Interviewer: How does a binder grip a site that mixes small hydrophobic side chains, loop backbone and charged helices? The target is a STAS/SEC14 domain-containing protein from Pelagicoccus.

Target sequence: MPFENTWEDRGYYSRFWGIVPEWEIDVMNREFSDDPRCDTARYQIFDGTDIEAFAVTEREIKKIASNDIGVESYLKNISVALVGSKPEIKAAYQQYVETCQKVNKTWTFRIFDTLAEARQWLQA

Starting nanobody: QVQLQESGGGLVQAGGSLRLSCAASRSIDDNFIVNWYRQPPGMQRELVATIALTGGTTYADSVKGRFTISRDRARNTVYLQMNSLKPEDTGVYYCNAIEVNSELRTIPEYWGQGTQVTVSS

The predicted pose of the binder on its target:
């Protein structure tokens, strides 16, 4: 399995590794949004520390960001931490964040080099 | 296999501009991460700019705001627009492409031969 999802007391932790296609991100997002614990979530962590590459196109990243609008309609004001230090991973994250900021009004997105920095930001 | 050829290097005065091109022997659509590296005289090769499959970009701190990486899919070419050039930007500039194949789970890597950029004071 190319990713692992874990519910935490107030948030959701997802770890990905290797080559990550769009459909795996879609599965992760559906598992988050379909679980009753989503209703009280305060944060998501996308841990890409061990990702070798995203196999995600420009069209696909926009689709991912657009799907978040549906979840935002009933889940407001969560913090999303995106973790990864490789330049190409950060480049992909930057595109996602820029797209999300145009359409998502209440969620806060930040990119971190390390999981420790992300957890400090979230106080989790 | 993909062959990469850089062009557009040369001698330029400080404060000037150059546009480097990296032409690929076949389509570099949404399957390629493309990087520009540079090797200053007597130093190790360093990453300058990246364009991901998503179209997202990142830059080394030393070039942010001055350099822009872009892709022309119709011409199978990636560009590095270099503005406000400084003598410290002198070096050999290399194009690097990483082909992401999710079915084969491979990320084969290709390099160009390099193009010299010299910035005089």
């Amino acid at each position: 399995m190319p990713f692992e999802n874990t519910w935490e007391d107030r948030g959701y932790y997802s770890r990905f590794w290797g080559i990550v296609p769009e459909w795996e991100i879609d599965v992760m997002n559906r598992e988050f949004s379909d679980d009753p614990r989503c209703d009280t979530a305060r944060y998501q962590i996308f841990d890409g520390t061990d990702i070798e590459a995203f196999a995600v196109t420009e069209r696909e990243i926009k689709k991912i960001a657009s799907n978040d609008i549906g979840v935002e309609s009933y889940l407001k004001n969560i913090s999303v931490a995106l973790v990864g230090s490789k330049p190409e991973i950060k480049a992909a994250y930057q595109q996602y964040v820029e797209t999300c900021q145009k359409v998502n009004k209440t969620w806060t997105f930040r990119i971190f080099d390390t999981l420790a920095e992300a957890r400090q930001w979230l106080q989790a | 296999q993909v062959q990469l050829q850089e062009s557009g290097g040369g001698l330029v005065q400080a404060g000037g501009s150059l546009r480097l091109s990296c032409a690929a022997s076949r389509s570099i659509d949404d399957n390629f991460i493309v990087n520009w590296y540079r090797q200053p005289p007597g130093m190790q090769r360093e990453l300058v700019a990246t364009i991901a499959l998503t179209g997202g970009t990142t830059y080394a701190d030393s070039v942010k705001g001055r350099f822009t990486i872009s892709r022309d899919r119709a011409r199978n070419t990636v560009y590095l627009q270099m503005n406000s050039l400084k003598p410290e930007d002198t070096g050999v500039y290399y194009c690097n492409a990483i082909e992401v194949n999710s079915e084969l789970r491979t990320i084969p890597e290709y390099w160009g031969q390099g193009t010299q950029v010299t910035v005089s004071s």

Designer: It has to fit the nonpolar patches while finding partners for the polar groups it covers. All structures and binding outcomes here are computed, not measured. Numbering runs sequentially along each chain, without an antibody scheme, and every swap is in the nanobody.

Interviewer: What does Asp30Asn/Leu53Gln/Arg105Lys do to the starting design?

Designer: It is predicted to bind far worse. Originally, Asp30 in CDR1 rests on target Thr57, Leu53 in CDR2 lies against target Ala55, and Arg105 in CDR3 grazes target Ile19. The variant has no reliable placement. Polar glutamine may suit the alanine poorly, but the swaps can't be separated.

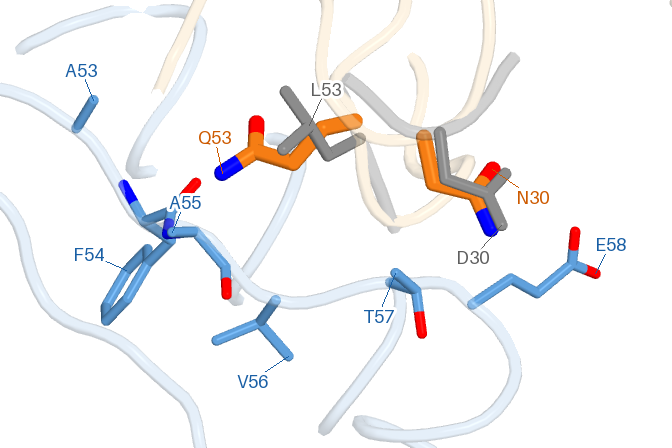
Leu53Gln and Asp30Asn overlaid on the earlier pose near target Ala55 and Thr57, with old side chains gray, new ones orange and target residues blue. Each close-up shows one of several predicted models, with close polar atoms joined by dashes; some don't hold up in repeat predictions, and the text doesn't count them.

Interviewer: And Thr50Glu/Thr57Tyr/Thr106Gly?

Designer: This is expected to be a much weaker binder, with no convincing pose. Thr50 in CDR2 sits against target Pro87 and Glu88, so a glutamate there could meet charge repulsion. The other two threonines make only glancing contact.

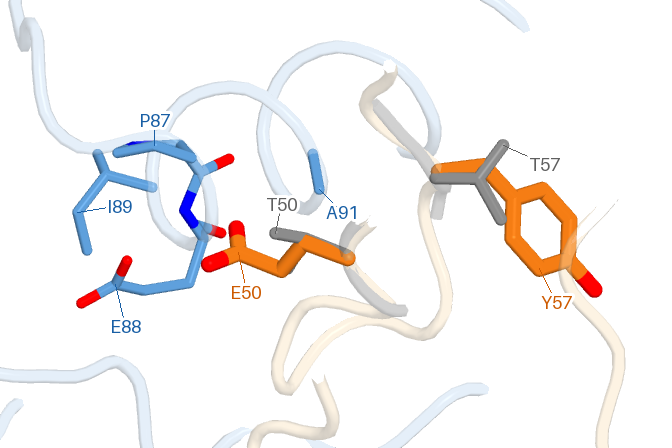
Thr50Glu and Thr57Tyr overlaid on the earlier pose by target Pro87, Glu88 and Ala91.

Interviewer: What about Leu53Ile/Thr54Ser, both in CDR2?

Designer: The pair is predicted to bind better and becomes the best design so far. Ile53 contacts target Val56 and Thr57 instead of Ala55. Where Thr54 only packed, Ser54 forms a backbone-to-backbone hydrogen bond with target Val56, and its backbone also bonds to target Gln95. The smaller side chain may let the loop settle closer, although Thr58 loses its hydrogen bond to target Pro87.

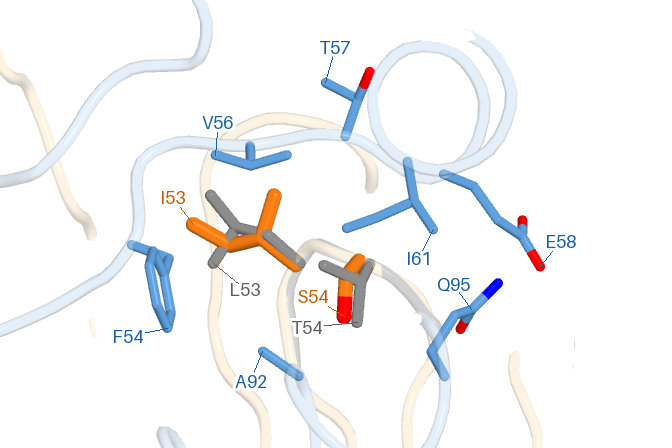
Thr54Ser and Leu53Ile among target Val56, Thr57, Ile61 and Gln95.

Interviewer: Building on that, Thr58Phe/Glu109Arg?

Designer: Binding is predicted to be far worse. Thr58 in CDR2 lay against target Lys90 and Ala91, but the nanobody shifts and Phe58 finds no lasting contact. Position 109 in CDR3 has none before or after, so the contacts don't reveal what drives the shift.

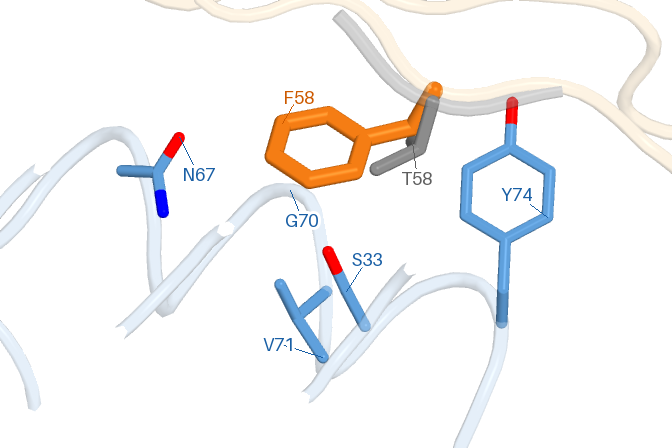
Thr58Phe, with the old binder overlaid on the new pose, near target Asn67, Val71 and Tyr74.

Interviewer: How does Val34Met/Thr58Phe/Ser102Arg fare?

Designer: It is expected to be a stronger binder, and all three swaps carry forward. Here Phe58 lies against target Pro87 and Lys90, whose ring and long aliphatic stem suit an aromatic group. In CDR3, Ser102 only brushed the target, whereas Arg102 packs against target Ala55 and hydrogen-bonds to its backbone. Met34 makes no steady contact. Phenylalanine at 58 can evidently fit, which casts suspicion on Glu109Arg in the previous trial.

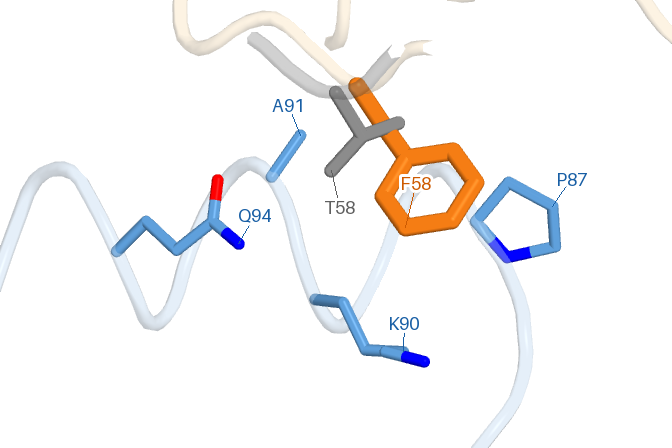
Thr58Phe beside target Pro87, Lys90 and Ala91.

Interviewer: Next, Asn101Arg/Glu109Arg in CDR3?

Designer: That is predicted to bind much worse than the best design so far. Arg109 gains a salt bridge with target Glu52, and position 101 goes from skimming target Ile19 to skimming Trp23. But the pose moves, separating Asp30, Ile33 and framework Leu47 from target Thr57, Glu88 and Pro87, respectively. The new ion pair apparently can't repay those losses.

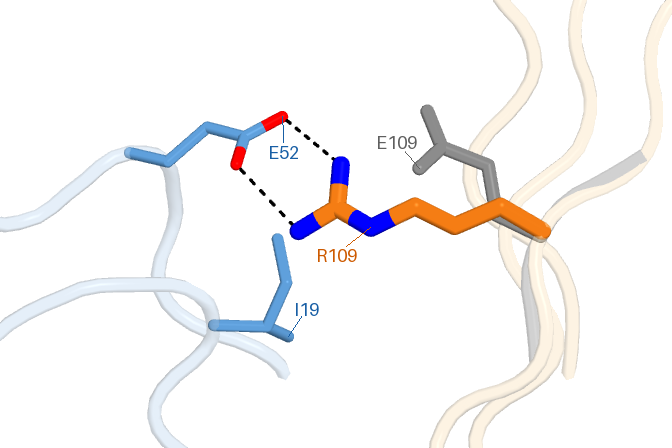
Glu109Arg near target Ile19 and Glu52, with the old binder overlaid on the new pose.

Interviewer: And Gly56Asn/Ile107Tyr?

Designer: A far weaker binder is expected, and no dependable pose emerges. The backbone of Gly56 in CDR2 hydrogen-bonds to target Gln95, while Ile107 in CDR3 rests on target Ile19. Asparagine might disturb the loop's shape, or tyrosine might be too bulky.

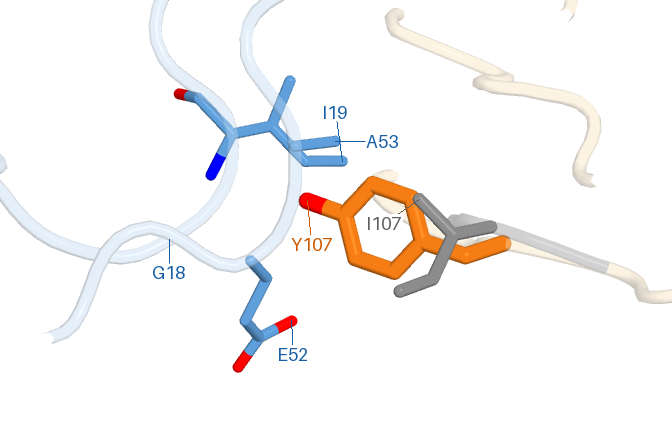
Ile107Tyr overlaid on the earlier pose near target Ile19 and Glu52.

Interviewer: What happens with Asp30Ser/Ser54Thr/Phe58Met?

Designer: It is predicted to bind far worse. Thr54 keeps the backbone bond to target Val56, but the hydrogen bonds from positions 54 and 56 to target Gln95 disappear, perhaps because of threonine's extra methyl. Ser30 also loosens the contact with target Thr57, and Met58 trades target Pro87 for Ala91.

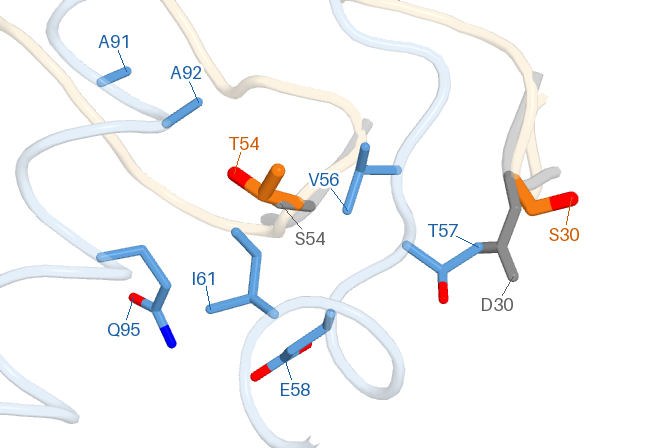
Ser54Thr and Asp30Ser near target Val56, Thr57 and Gln95.

Interviewer: How about Ser54Gly/Arg105Phe?

Designer: This too is expected to be a much weaker binder, without a credible pose. Glycine removes the hydroxyl that can bond to target Gln95 and makes the loop more flexible. Arg105 only grazes target Ile19 in this design, but phenylalanine there could still share the blame.

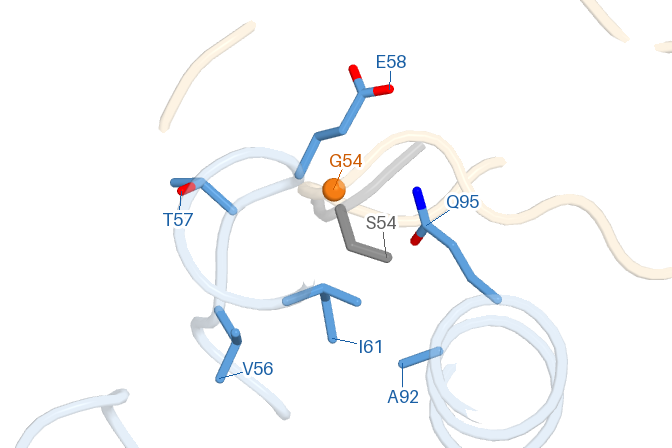
Ser54Gly overlaid on the earlier pose among target Val56, Ile61 and Gln95.

Interviewer: And Asp30Gln/Ser54His/Val100Phe?

Designer: The prediction is far worse binding, with no trustworthy placement. Ser54 fits between target Val56, Ile61 and Gln95, and Val100 in CDR3 touches target Ile19 and Ala53. Rings may crowd either spot, while Gln30 alters the residue lying on target Thr57.

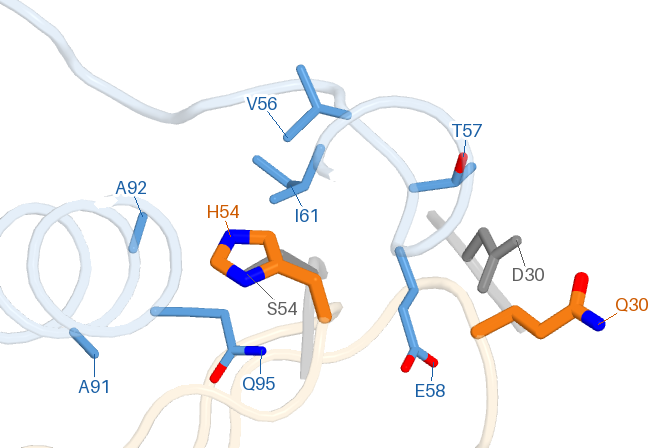
Ser54His and Asp30Gln near target Thr57, Ile61 and Gln95.

Interviewer: What does Thr50Ser/Ser54Ile/Gly55Arg do?

Designer: It is predicted to bind much worse. Arg55 in CDR2 gains a hydrogen bond to target Gln95 and a salt bridge with Glu98. However, Ile54 packs widely without making any of serine's hydrogen bonds, Ser50 lets go of target Glu88, and Val100 leaves target Ile19. Nonpolar contact at 54 seems a poor substitute for those bonds.

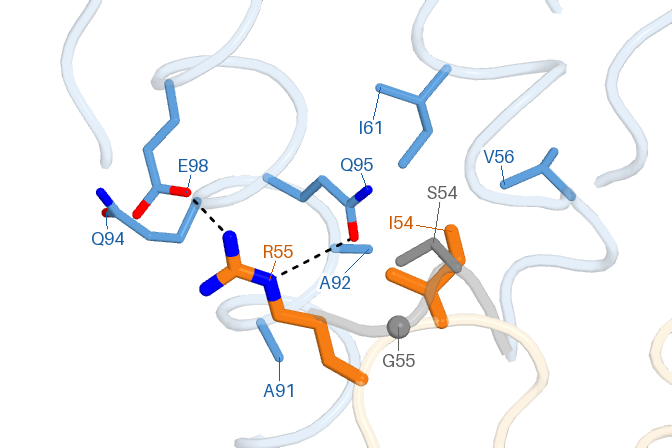
Ser54Ile and Gly55Arg beside target Val56, Gln95 and Glu98.

Interviewer: Then Phe58Trp/Leu104Gly/Ile107Ala/Pro108Asp?

Designer: This is expected to be a stronger binder and is now the best design so far. Trp58 spreads its larger ring over target Pro87 and Ala91. Ala107 gives up most of its contact with target Ile19, and positions 104 and 108 stay off the target. The unchanged Arg105 now lies across target Ile19 and Pro21, hydrogen-bonds to Ile19's backbone and forms a salt bridge with Glu24. The CDR3 swaps may free it to do so, though no single swap can be credited.

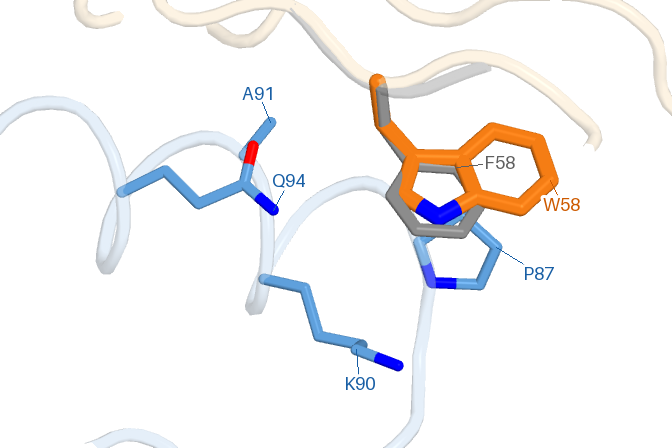
Phe58Trp beside target Pro87, Lys90 and Ala91.

Interviewer: From there, Asp30Gly/Met34Val/Trp58Tyr/Arg105Gly?

Designer: Far worse binding is predicted. Tyr58 still covers target Pro87 and Ala91, and position 34 remains out of contact. But Gly105 forfeits arginine's packing, hydrogen bond and salt bridge, and both Gly30 and Ile53 lose target Thr57. Those losses are the likelier cause.

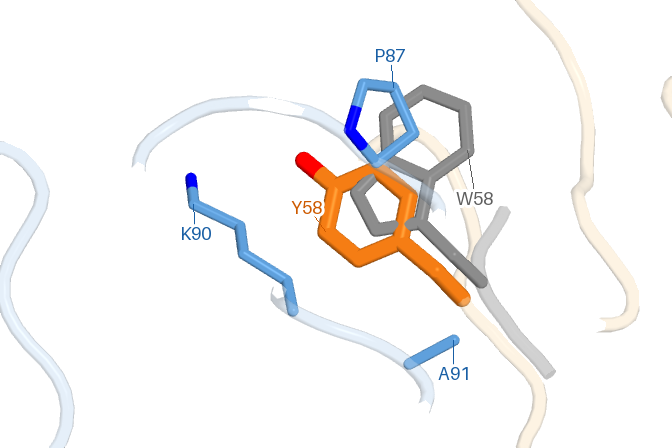
Trp58Tyr against target Pro87, Lys90 and Ala91.

Interviewer: And Asn31Asp/Trp58Phe/Ala107Ile/Glu109Arg?

Designer: It is expected to be a far weaker binder. The nanobody docks differently, with Phe58 on target Ala55 and Arg109 paired with target Glu31. Asp31 and Ile107 make no steady contact. Phe58 and Ile107 both belonged to an earlier best design, while Arg109 again accompanies a displaced pose, making it the main suspect.

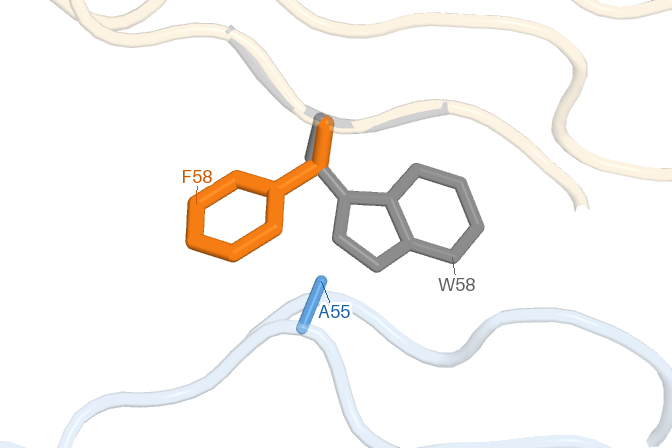
Trp58Phe near target Ala55, with the old binder overlaid on the new pose.

Interviewer: What about Trp58Thr/Arg105Leu/Thr106Tyr?

Designer: That is predicted to bind much worse, and no reliable pose is found. Threonine removes the broad ring over target Pro87 and Ala91. Leucine can't reproduce arginine's polar bonds to target Ile19 and Glu24, and tyrosine adds bulk where Thr106 only brushed Ile19.

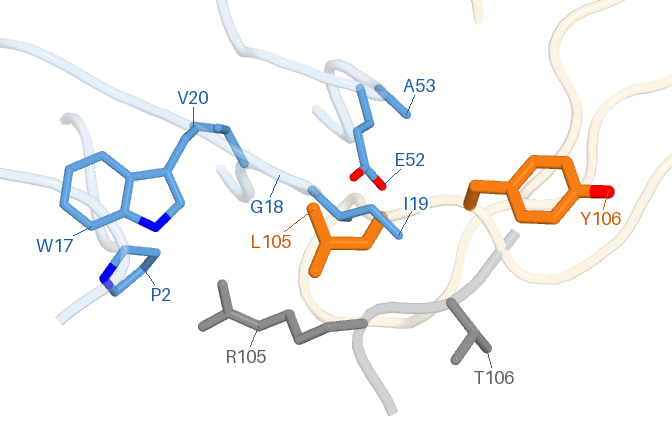
Arg105Leu and Thr106Tyr overlaid on the earlier pose near target Ile19 and Val20.

Interviewer: And Asp30Asn/Thr50Lys/Gly56Asn/Ala107Thr?

Designer: A much weaker binder is expected, again without a convincing pose. Lysine might seem a good partner for target Glu88, but may not fit where Thr50 sits. Asn56 again replaces the glycine bonded to target Gln95. With changes near target Thr57 and Ile19 as well, the cause stays open.

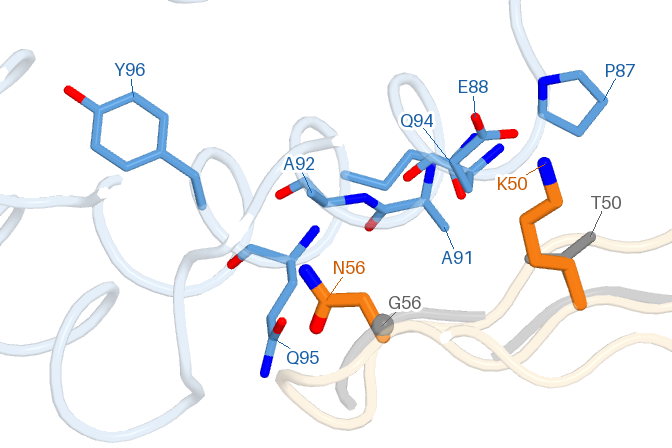
Gly56Asn and Thr50Lys overlaid on the earlier pose near target Glu88 and Gln95.

Interviewer: How does Ala52Leu/Trp58Tyr fare?

Designer: It is predicted to bind far worse. Leu52 in CDR2 presses on target Glu88, Ala91 and Ala92, which alanine only skimmed. Meanwhile Ile33 and Thr50 lose target Glu88, Tyr58 keeps only target Pro87, and Arg105 slips off target Pro21. Leucine may prop the surfaces apart.

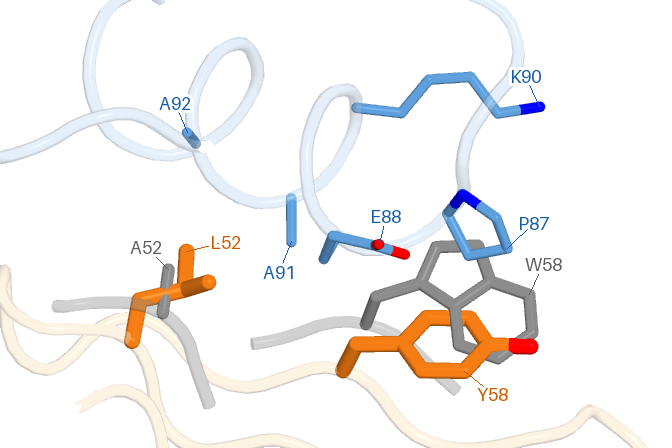
Ala52Leu and Trp58Tyr beside target Pro87, Glu88, Ala91 and Ala92.

Interviewer: And Ile33Leu/Thr50Gly/Ile53Leu/Ser54Asn?

Designer: This is expected to be a far weaker binder, with no dependable placement. The swaps alter both residues resting on target Glu88, the contact with target Thr57, and the serine bonded to target Val56 and Gln95. Even conservative changes may add up badly.

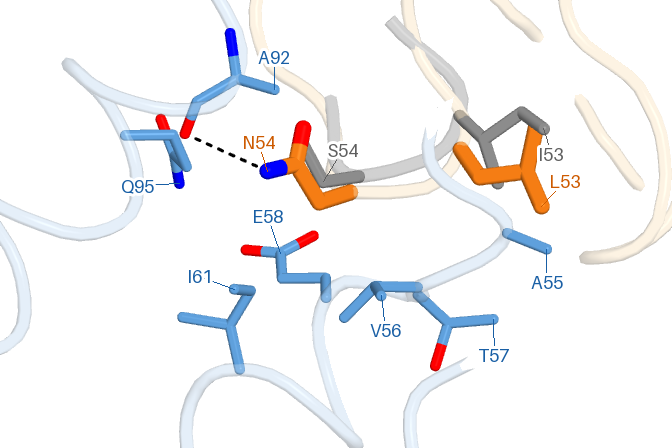
Ser54Asn and Ile53Leu near target Val56, Thr57 and Gln95.

Interviewer: Which design comes out best overall?

Designer: The one carrying Val34Met/Leu53Ile/Thr54Ser/Thr58Trp/Ser102Arg/Leu104Gly/Ile107Ala/Pro108Asp. It is predicted to bind far better than the start, with a confidently modelled interface.

Its sequence: QVQLQESGGGLVQAGGSLRLSCAASRSIDDNFIMNWYRQPPGMQRELVATIAISGGTWYADSVKGRFTISRDRARNTVYLQMNSLKPEDTGVYYCNAIEVNREGRTADEYWGQGTQVTVSS

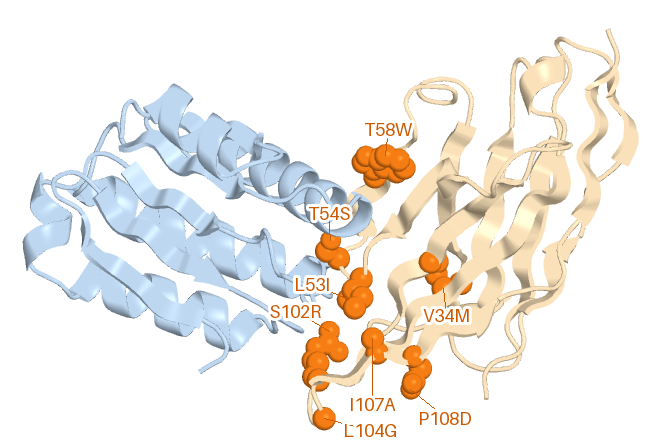
The final complex, with the target pale blue, the binder pale orange and side chains that differ from the start as orange spheres.

Interviewer: So what does this target want from a binder?

Designer: The predictions favor a close-fitting CDR2, with small, polar Ser54 bonding to target Val56 and Gln95, Gly56 also engaging Gln95, and an aromatic ring at 58 over target Pro87. Around that core, Asp30 and Ile53 meet target Thr57, Ile33 and Thr50 meet target Glu88, and Leu47 meets target Pro87. In CDR3, they favor compact Val100 on target Ile19, and arginines at 102 and 105 that combine packing with hydrogen bonds to target backbone, Arg105 also pairing with target Glu24.

They disfavor variants that replace Ser54 or Thr50, enlarge positions 52 or 56, or put arginine at 109. Because swaps always come in groups, these single-position preferences are inferences. The broader warning is against adding a salt bridge or extra packing at the cost of the existing fit.